Target, a CMP/dCMP-type deaminase domain-containing protein from the Parcubacteria group: MQIISYKKISIQDRQLLLATKKVSERSVTLKKHKVGCIIMCTDGSTYQGATTTRTRAIGSTCAERMALDQWYFKHPKKDPAICYLVGTFDRESWQDNFICTPCGVCLEMFLELLIQRKLKKLKFMCGNWKLSKVLIADLSELFPQFGKGGWPYAKNIGGR

Starting design, a 75-residue minibinder: SRRERIKAAYRIGSAGMKKADALGDEALEDELADLEFELFELQKEYGVNPDPDEEKAEEAADRLKDLGEKALALN

Co-folded model of the target and the binder:
């Protein structure tokens, strides 16, 4: 896991993070927070999602869930390779330098995906709102139990 | 083609950013990044921009390319 300058990543990654920030503008929120997600597959195809916030939090949808559910809905043969995430929140203490990373629910959802598709890795590129720095990590670095084979529900989805 | 010229502008601008970083010229690096962002906002890429404009995108690409070339020429 590393945090590096946005300007030092590839042109393609910068374009996808810019696109992800633009996707975040499609968020449906009760407050001013915005989260966008783009999942890019091995063939370069993309799936987009933005957060939907409801009066009751349990009814809300994460940007990552929307993007991944669209991937599932299309039943594609190409696997996700990179998840791009950019978000901001409606609090002064969560300034433009905050790096929005997936919540625990979304991290578990991606673990299910990796087990179902027998993938070894899923890369995350999370930019701060002003796009000056990027967190780069594998799922195993954000959800360390994944790399150790300790997820108790693996049998429920055909895991080892 | 128009698409190839825009791709070249991104490449030259990115190379200019790396040169500016190597020279420690943060202001030049930031200016190149801002032009790159301006160009991206004018394109239809990924269907995410609400007001794309192909003619303005070409003008922004020319500005990005020109500044990138100036950065690459520095010593």
């Amino acid at each position: 896991m590393q945090i590096i300058s946005y300007k030092k990543i590839s042109i393609q990654d910068r374009q996808l993070l810019l696109a992800t920030k633009k996707v975040s503008e499609r968020s449906v929120t009760l407050k001013k927070h915005k989260v966008g997600c783009i999942i890019m597959c091995t063939d370069g195809s993309t799936y987009q999602g933005a957060t939907t916030t409801r009066t009751r939090a349990i009814g809300s949808t994460c940007a990552e869930r929307m993007a991944l559910d669209q991937w599932y809905f299309k039943h594609p043969k190409k696997d996700p390779a990179i998840c791009y995430l950019v978000g901001t929140f409606d609090r002064e203490s969560w300034q433009d330098n905050f790096i929005c990373t997936p919540c625990g629910v979304c991290l578990e959802m991606f673990l299910e995906l990796l087990i179902q598709r027998k993938l070894k890795k899923l890369k995350f590129m999370c930019g701060n709102w002003k796009l000056s720095k990027v967190l780069i990590a594998d799922l195993s670095e954000l959800f360390p139990q994944f790399g150790k084979g300790g997820w108790p529900y693996a049998k429920n989805i055909g895991g080892r | 083609s128009r698409r190839e010229r825009i791709k070249a502008a991104y490449r030259i601008g990115s190379a200019g950013m790396k040169k500016a970083d190597a020279l420690g010229d943060e202001a030049l690096e930031d200016e190149l990044a801002d032009l790159e962002f301006e160009l991206f906002e004018l394109q239809k890429e990924y269907g995410v921009n609400p007001d794309p404009d192909e003619e303005k995108a070409e003008e922004a690409a020319d500005r990005l390319k020109d500044l990138g070339e100036k950065a690459l020429a520095l010593n």

The site is a largely helical face of the target, with positively charged Lys7, Lys8, Arg14 and Lys22 around nonpolar Ile11, Leu16, Leu18 and Ala19. Nearby strands contribute Thr46 and Gln48. The binder meets it with two helices and a loop.

Binding is judged here from predicted structures, so structures and outcomes alike are computed, not measured. Each mutant is made from, and compared with, the best design so far, called the parent sequence.

## Positions 40 and 41

Would you expect Phe40Trp + Glu41Gln to destabilise the complex? Yes, it is likely greatly destabilised. Binder Phe40 rests on target Gln15, Leu18 and Ala19, while binder Glu41 forms a salt bridge with target Lys22. The mutations enlarge the ring and remove the charge, and the mutant cannot be placed reliably.

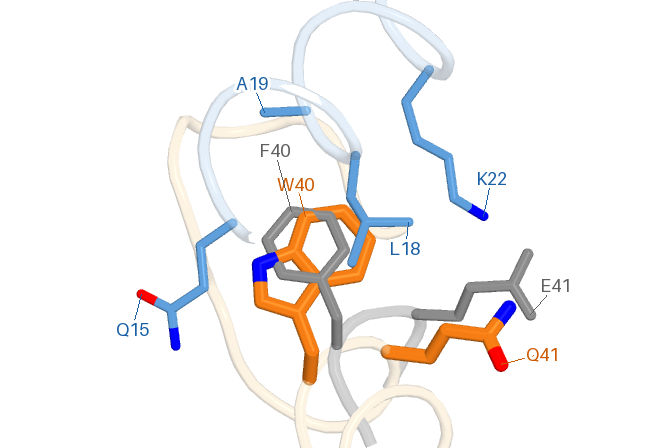
Phe40Trp + Glu41Gln near target Gln15, Leu18, Ala19 and Lys22, with old side chains gray, new ones orange and target residues blue. Throughout, dashed lines are the polar contacts of just the one model drawn; the text goes by what most predictions agree on, which may be fewer bonds.

## Positions 40 and 41 again

Is Phe40Met + Glu41Lys likely to make the binder stickier? No, likely far less sticky. No dependable pose emerges. Methionine lacks the ring's flat surface, and lysine may repel target Lys22.

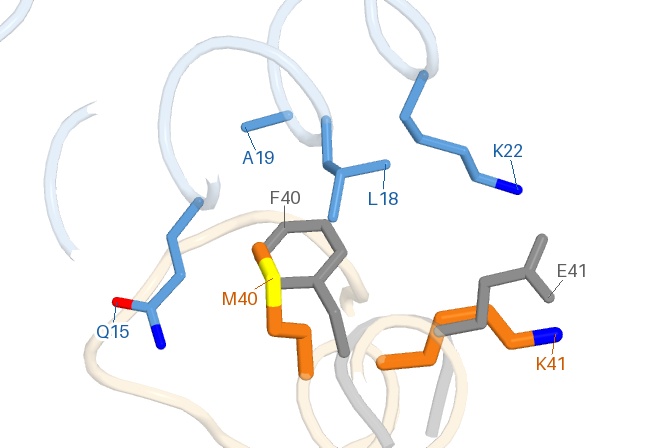
Phe40Met + Glu41Lys near target Gln15, Leu18, Ala19 and Lys22.

## Position 2

Is Arg2Leu a stronger or weaker binder than the parent sequence? Weaker, by prediction. Neither side chain keeps hold of the target, yet binder Tyr10 loses target Gln15 and binder Met17 loses target Arg14. The contacts do not explain this distant effect.

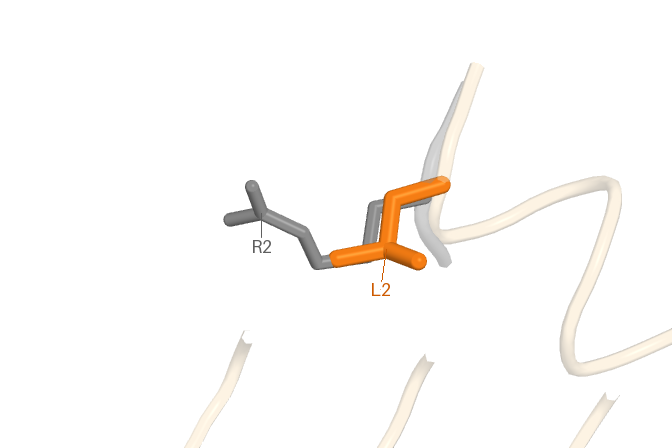
Arg2Leu, with no target residue close enough to draw.

## Positions 11 and 37

Is predicted binding better after Arg11Gly + Phe37Leu, or not? It is much worse. Binder Arg11 only grazes target Ile11, and binder Phe37 leans on target Leu18. The mutant's placement is uncertain; glycine may loosen the first helix, though the mutations cannot be judged separately.

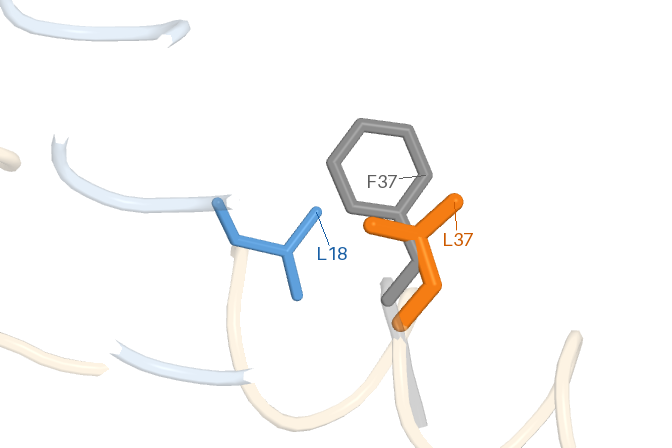
Phe37Leu beside target Leu18.

## Positions 10 and 30

Assuming Tyr10Gly + Asp30Val were built, would it beat the parent sequence at binding? Probably not; it is predicted to fall far short. Glycine removes the ring covering target Ile11 and Gln15, and valine cannot replace the salt bridge to target Lys7. No clear binding arrangement remains.

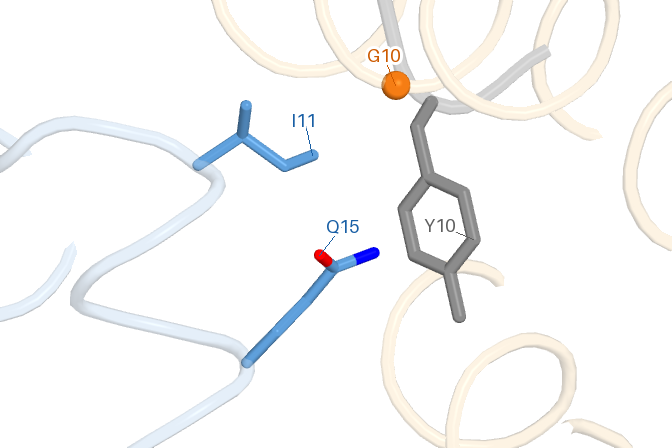
Tyr10Gly beside target Ile11 and Gln15.

## Positions 10 and 36

Which direction does predicted affinity move with Tyr10Asp + Glu36Asp? Sharply downward. Binder position 10 trades a ring for a charge beside nonpolar target Ile11, and the shorter acid at 36 may struggle to reach target Arg14. Without a trustworthy pose, both remain guesses.

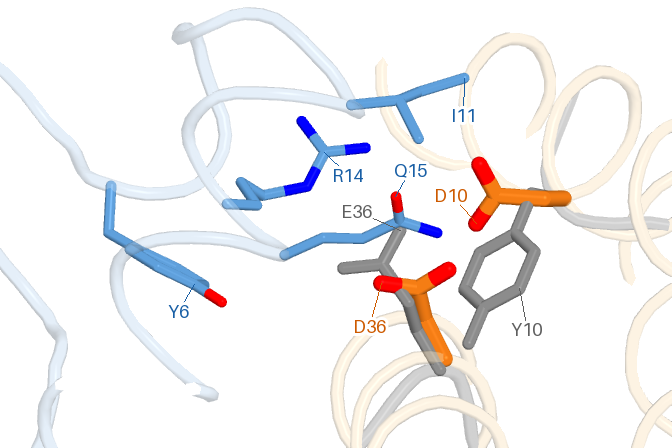
Tyr10Asp + Glu36Asp laid onto the parent's pose, near target Ile11, Arg14 and Gln15.

## Positions 33 and 48

Would you expect Ala33Arg + Val48Asn to destabilise the complex? Yes, probably severely. Binder position 33 shifts from target Lys7 to Tyr6. In the binder's loop, Val48 nestles against target Ala19 and Lys22, whereas polar asparagine just brushes Lys22.

Binder Met17 and Asp21 gain contact with target Lys7, but Asp30 loses its bridge to that lysine. Binder Met17 also leaves target Arg14, and binder Tyr46 loses its backbone hydrogen bond to target Gln48.

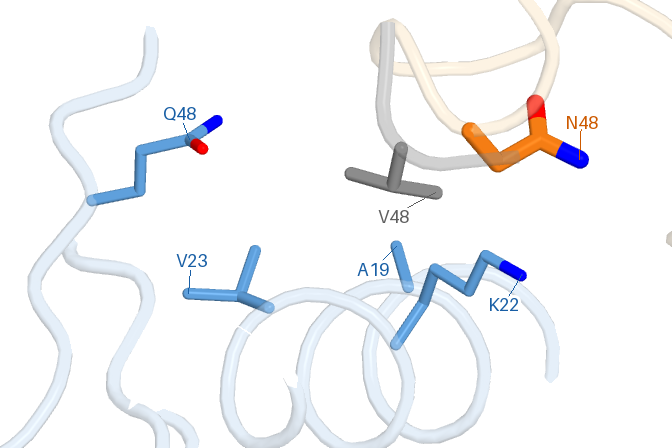
Val48Asn near target Ala19, Lys22, Val23 and Gln48.

## Positions 29 and 37

Is Glu29Lys + Phe37Trp likely to make the binder stickier? No, likely much less sticky. Binder Glu29 lies against target Lys7, so reversing its charge may bring repulsion, while tryptophan could crowd target Leu18. The mutant finds no convincing placement.

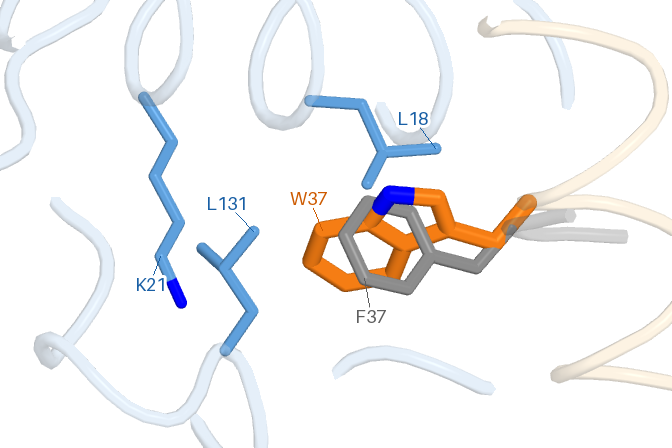
Phe37Trp near target Leu18, Lys21 and Leu131.

## Positions 14 and 37

Is Ser14Asp + Phe37Ile a stronger or weaker binder than the parent sequence? Stronger, as modelled. Binder position 14 still touches target Ile11, and its hydrogen bond to target Arg14 becomes a salt bridge. Isoleucine keeps the contact with target Leu18. The charge pairing is a plausible cause, although neither mutation is tested alone. This mutant becomes the parent sequence.

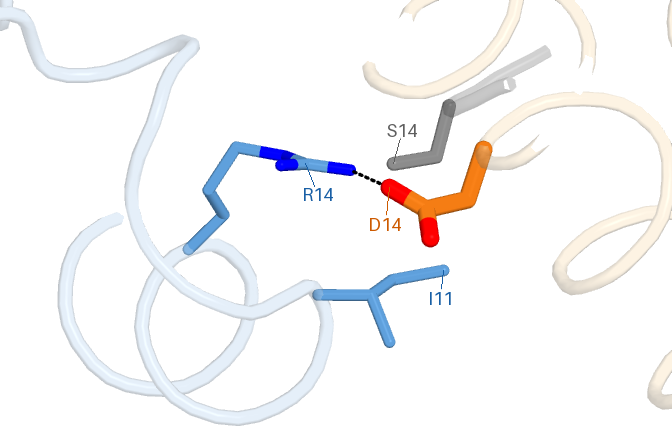
Ser14Asp beside target Ile11 and Arg14.

## Positions 21 and 48

Is predicted binding better after Asp21Glu + Val48Leu, or not? It is far worse. Binder Glu21 keeps the bridge to target Lys8 and lies against it, while binder Leu48 adds target Val23 to Ala19 and Lys22. Binder Glu41 no longer nestles against target Lys22, but these contacts hardly explain so large a drop.

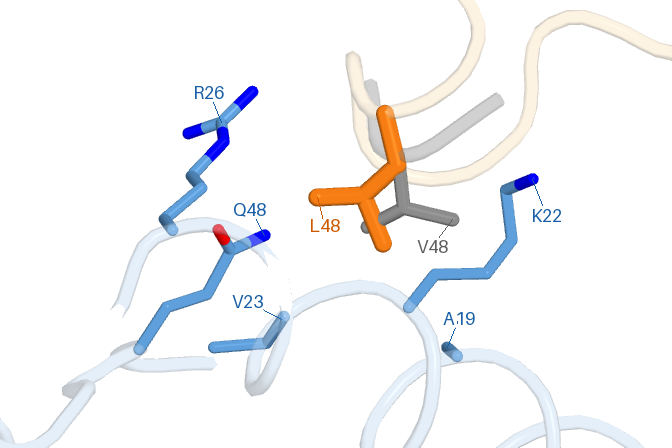
Val48Leu near target Ala19, Lys22 and Val23.

## Positions 14 and 21

Assuming Asp14Ile + Asp21Glu were built, would it beat the parent sequence at binding? Probably not; it is expected to trail badly. Binder Ile14 touches target Ile11 and Arg14 but offers no charge, and binder Glu21 gives up the bridge to target Lys8, merely skimming Lys7.

Binder Tyr46 gains target Gln15, but binder Asp30 loses its bridge to target Lys7 and binder Ile37 leaves target Leu18. The lost charge pairs may account for the decline.

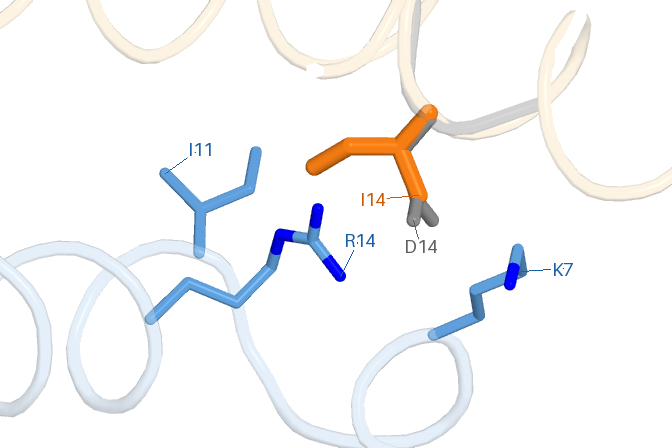
Asp14Ile near target Lys7, Ile11 and Arg14, with the old binder laid onto the new pose.

## Positions 30 and 40

Which direction does predicted affinity move with Asp30Glu + Phe40Ile? Steeply downward. The acid facing target Lys7 lengthens, and branched isoleucine may cover target Gln15, Leu18 and Ala19 less well than a ring. The pose is too uncertain to tell.

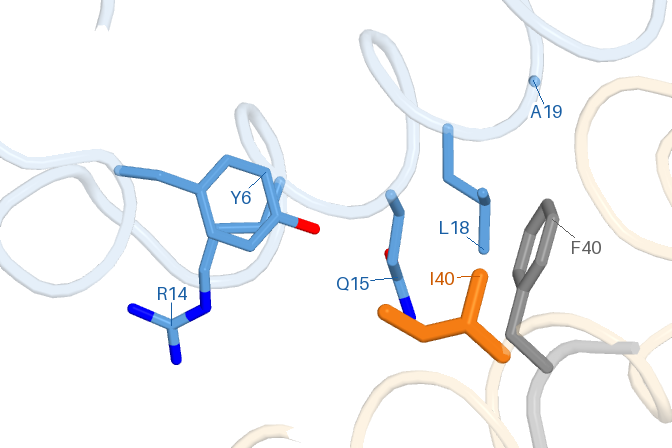
Phe40Ile near target Gln15, Leu18 and Ala19.

## Positions 29 and 36

Would you expect Glu29Gln + Glu36Tyr to destabilise the complex? Yes, it is likely much less stable. Binder Glu29 lies against target Lys7, and binder Glu36 touches target Ile11 and bridges to Arg14. Removing both charges plausibly weakens attraction to this positive surface, and no reliable pose is found.

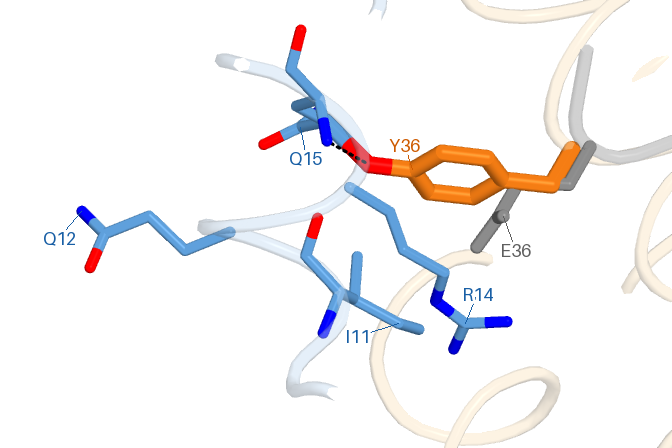
Glu36Tyr near target Ile11, Arg14 and Gln15.

## Positions 37 and 40

Is Ile37Ala + Phe40Trp likely to make the binder stickier? No, likely less sticky. Alanine still reaches target Leu18, with less surface to offer. Tryptophan keeps target Gln15, Leu18 and Ala19 and adds Lys22, so the larger ring can fit here. However, binder Lys18 now approaches target Arg14, and these like charges may repel.

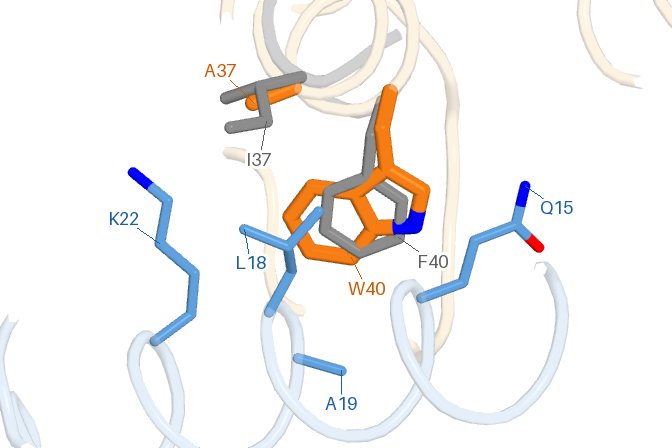
Ile37Ala + Phe40Trp near target Gln15, Leu18, Ala19 and Lys22.

## Positions 10 and 17

Is Tyr10Phe + Met17Ile a stronger or weaker binder than the parent sequence? Much weaker, by prediction. Without the hydroxyl, binder position 10 keeps target Ile11 but loses Gln15. Binder Met17 only grazes target Arg14, and isoleucine just skims Arg14 and Lys7. These modest changes leave the size of the fall unexplained.

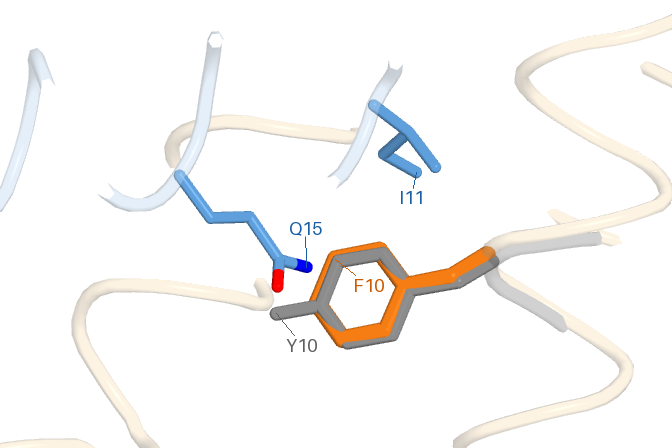
Tyr10Phe beside target Ile11 and Gln15.

## Position 23

Is predicted binding better after Leu23Asn, or not? Not better; it is about the same. Neither side chain makes lasting contact with the target. Binder Met17 gains target Lys7 while binder Asp21 loses its bridge to target Lys8, perhaps an even trade. The parent sequence stays.

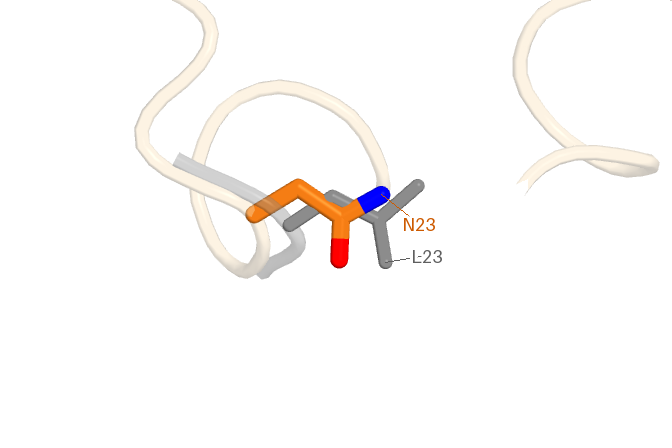
Leu23Asn, with no target residue close enough to draw.

## Position 33

Assuming Ala33Leu were built, would it beat the parent sequence at binding? Most likely, yes. Binder Ala33 scarcely reaches target Lys7, whereas leucine settles against both Tyr6 and Lys7. It probably fills spare room beside the ring and the lysine's hydrocarbon stem, without the positive charge arginine brought. The mutation is carried forward.

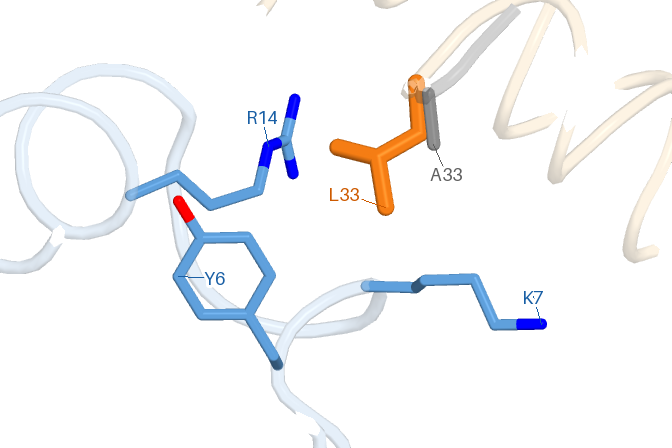
Ala33Leu near target Tyr6, Lys7 and Arg14.

## Position 46

Which direction does predicted affinity move with Tyr46Asn? Downward. From the binder's loop, Tyr46 covers target Leu16, Ala19 and Thr46 and makes a backbone hydrogen bond to Gln48. Asparagine retains none of these, suggesting that the large ring anchors the loop.

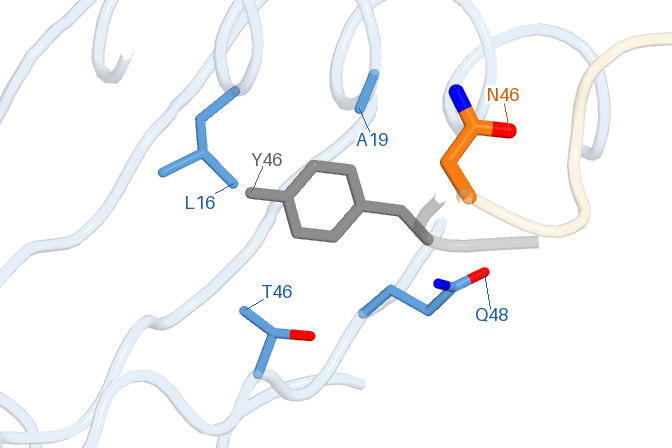
Tyr46Asn near target Leu16, Ala19, Thr46 and Gln48.

## What this target wants

The best design carries Ser14Asp + Ala33Leu + Phe37Ile and is predicted to bind far better than the start, with a confidently modelled interface.

Final sequence: SRRERIKAAYRIGDAGMKKADALGDEALEDELLDLEIELFELQKEYGVNPDPDEEKAEEAADRLKDLGEKALALN

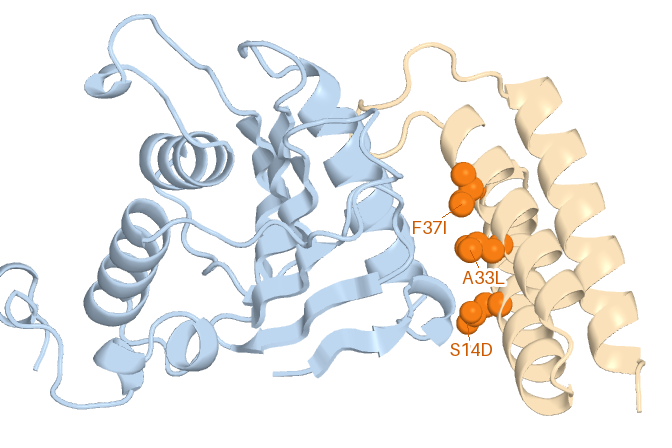
The final complex, with the target pale blue, the binder pale orange and side chains that differ from the start as orange spheres.

The predictions favor acids facing the target's positive charges. In the final model, binder Asp14 and Glu36 pair with target Arg14, and binder Glu41 with target Lys22. Binder Glu26, Glu29 and Asp30 surround target Lys7, while binder Asp21 and Glu29 reach target Lys8.

Between these charges, the predictions favor close nonpolar contact. Single mutations support binder Leu33 against target Tyr6 and Lys7, and binder Tyr46 against target Leu16, Ala19 and Thr46. Evidence from paired mutations is less direct, but favors keeping binder Tyr10 on target Ile11, binder Ile37 on target Leu18, and binder Phe40 and Val48 around target Ala19 and Lys22.

The models argue against neutralising or reversing the interface acids, stripping away the aromatic rings at binder positions 10, 40 and 46, or adding positive charge near the target's lysines. Even conservative swaps deserve caution, since extra contacts do not always improve predicted binding.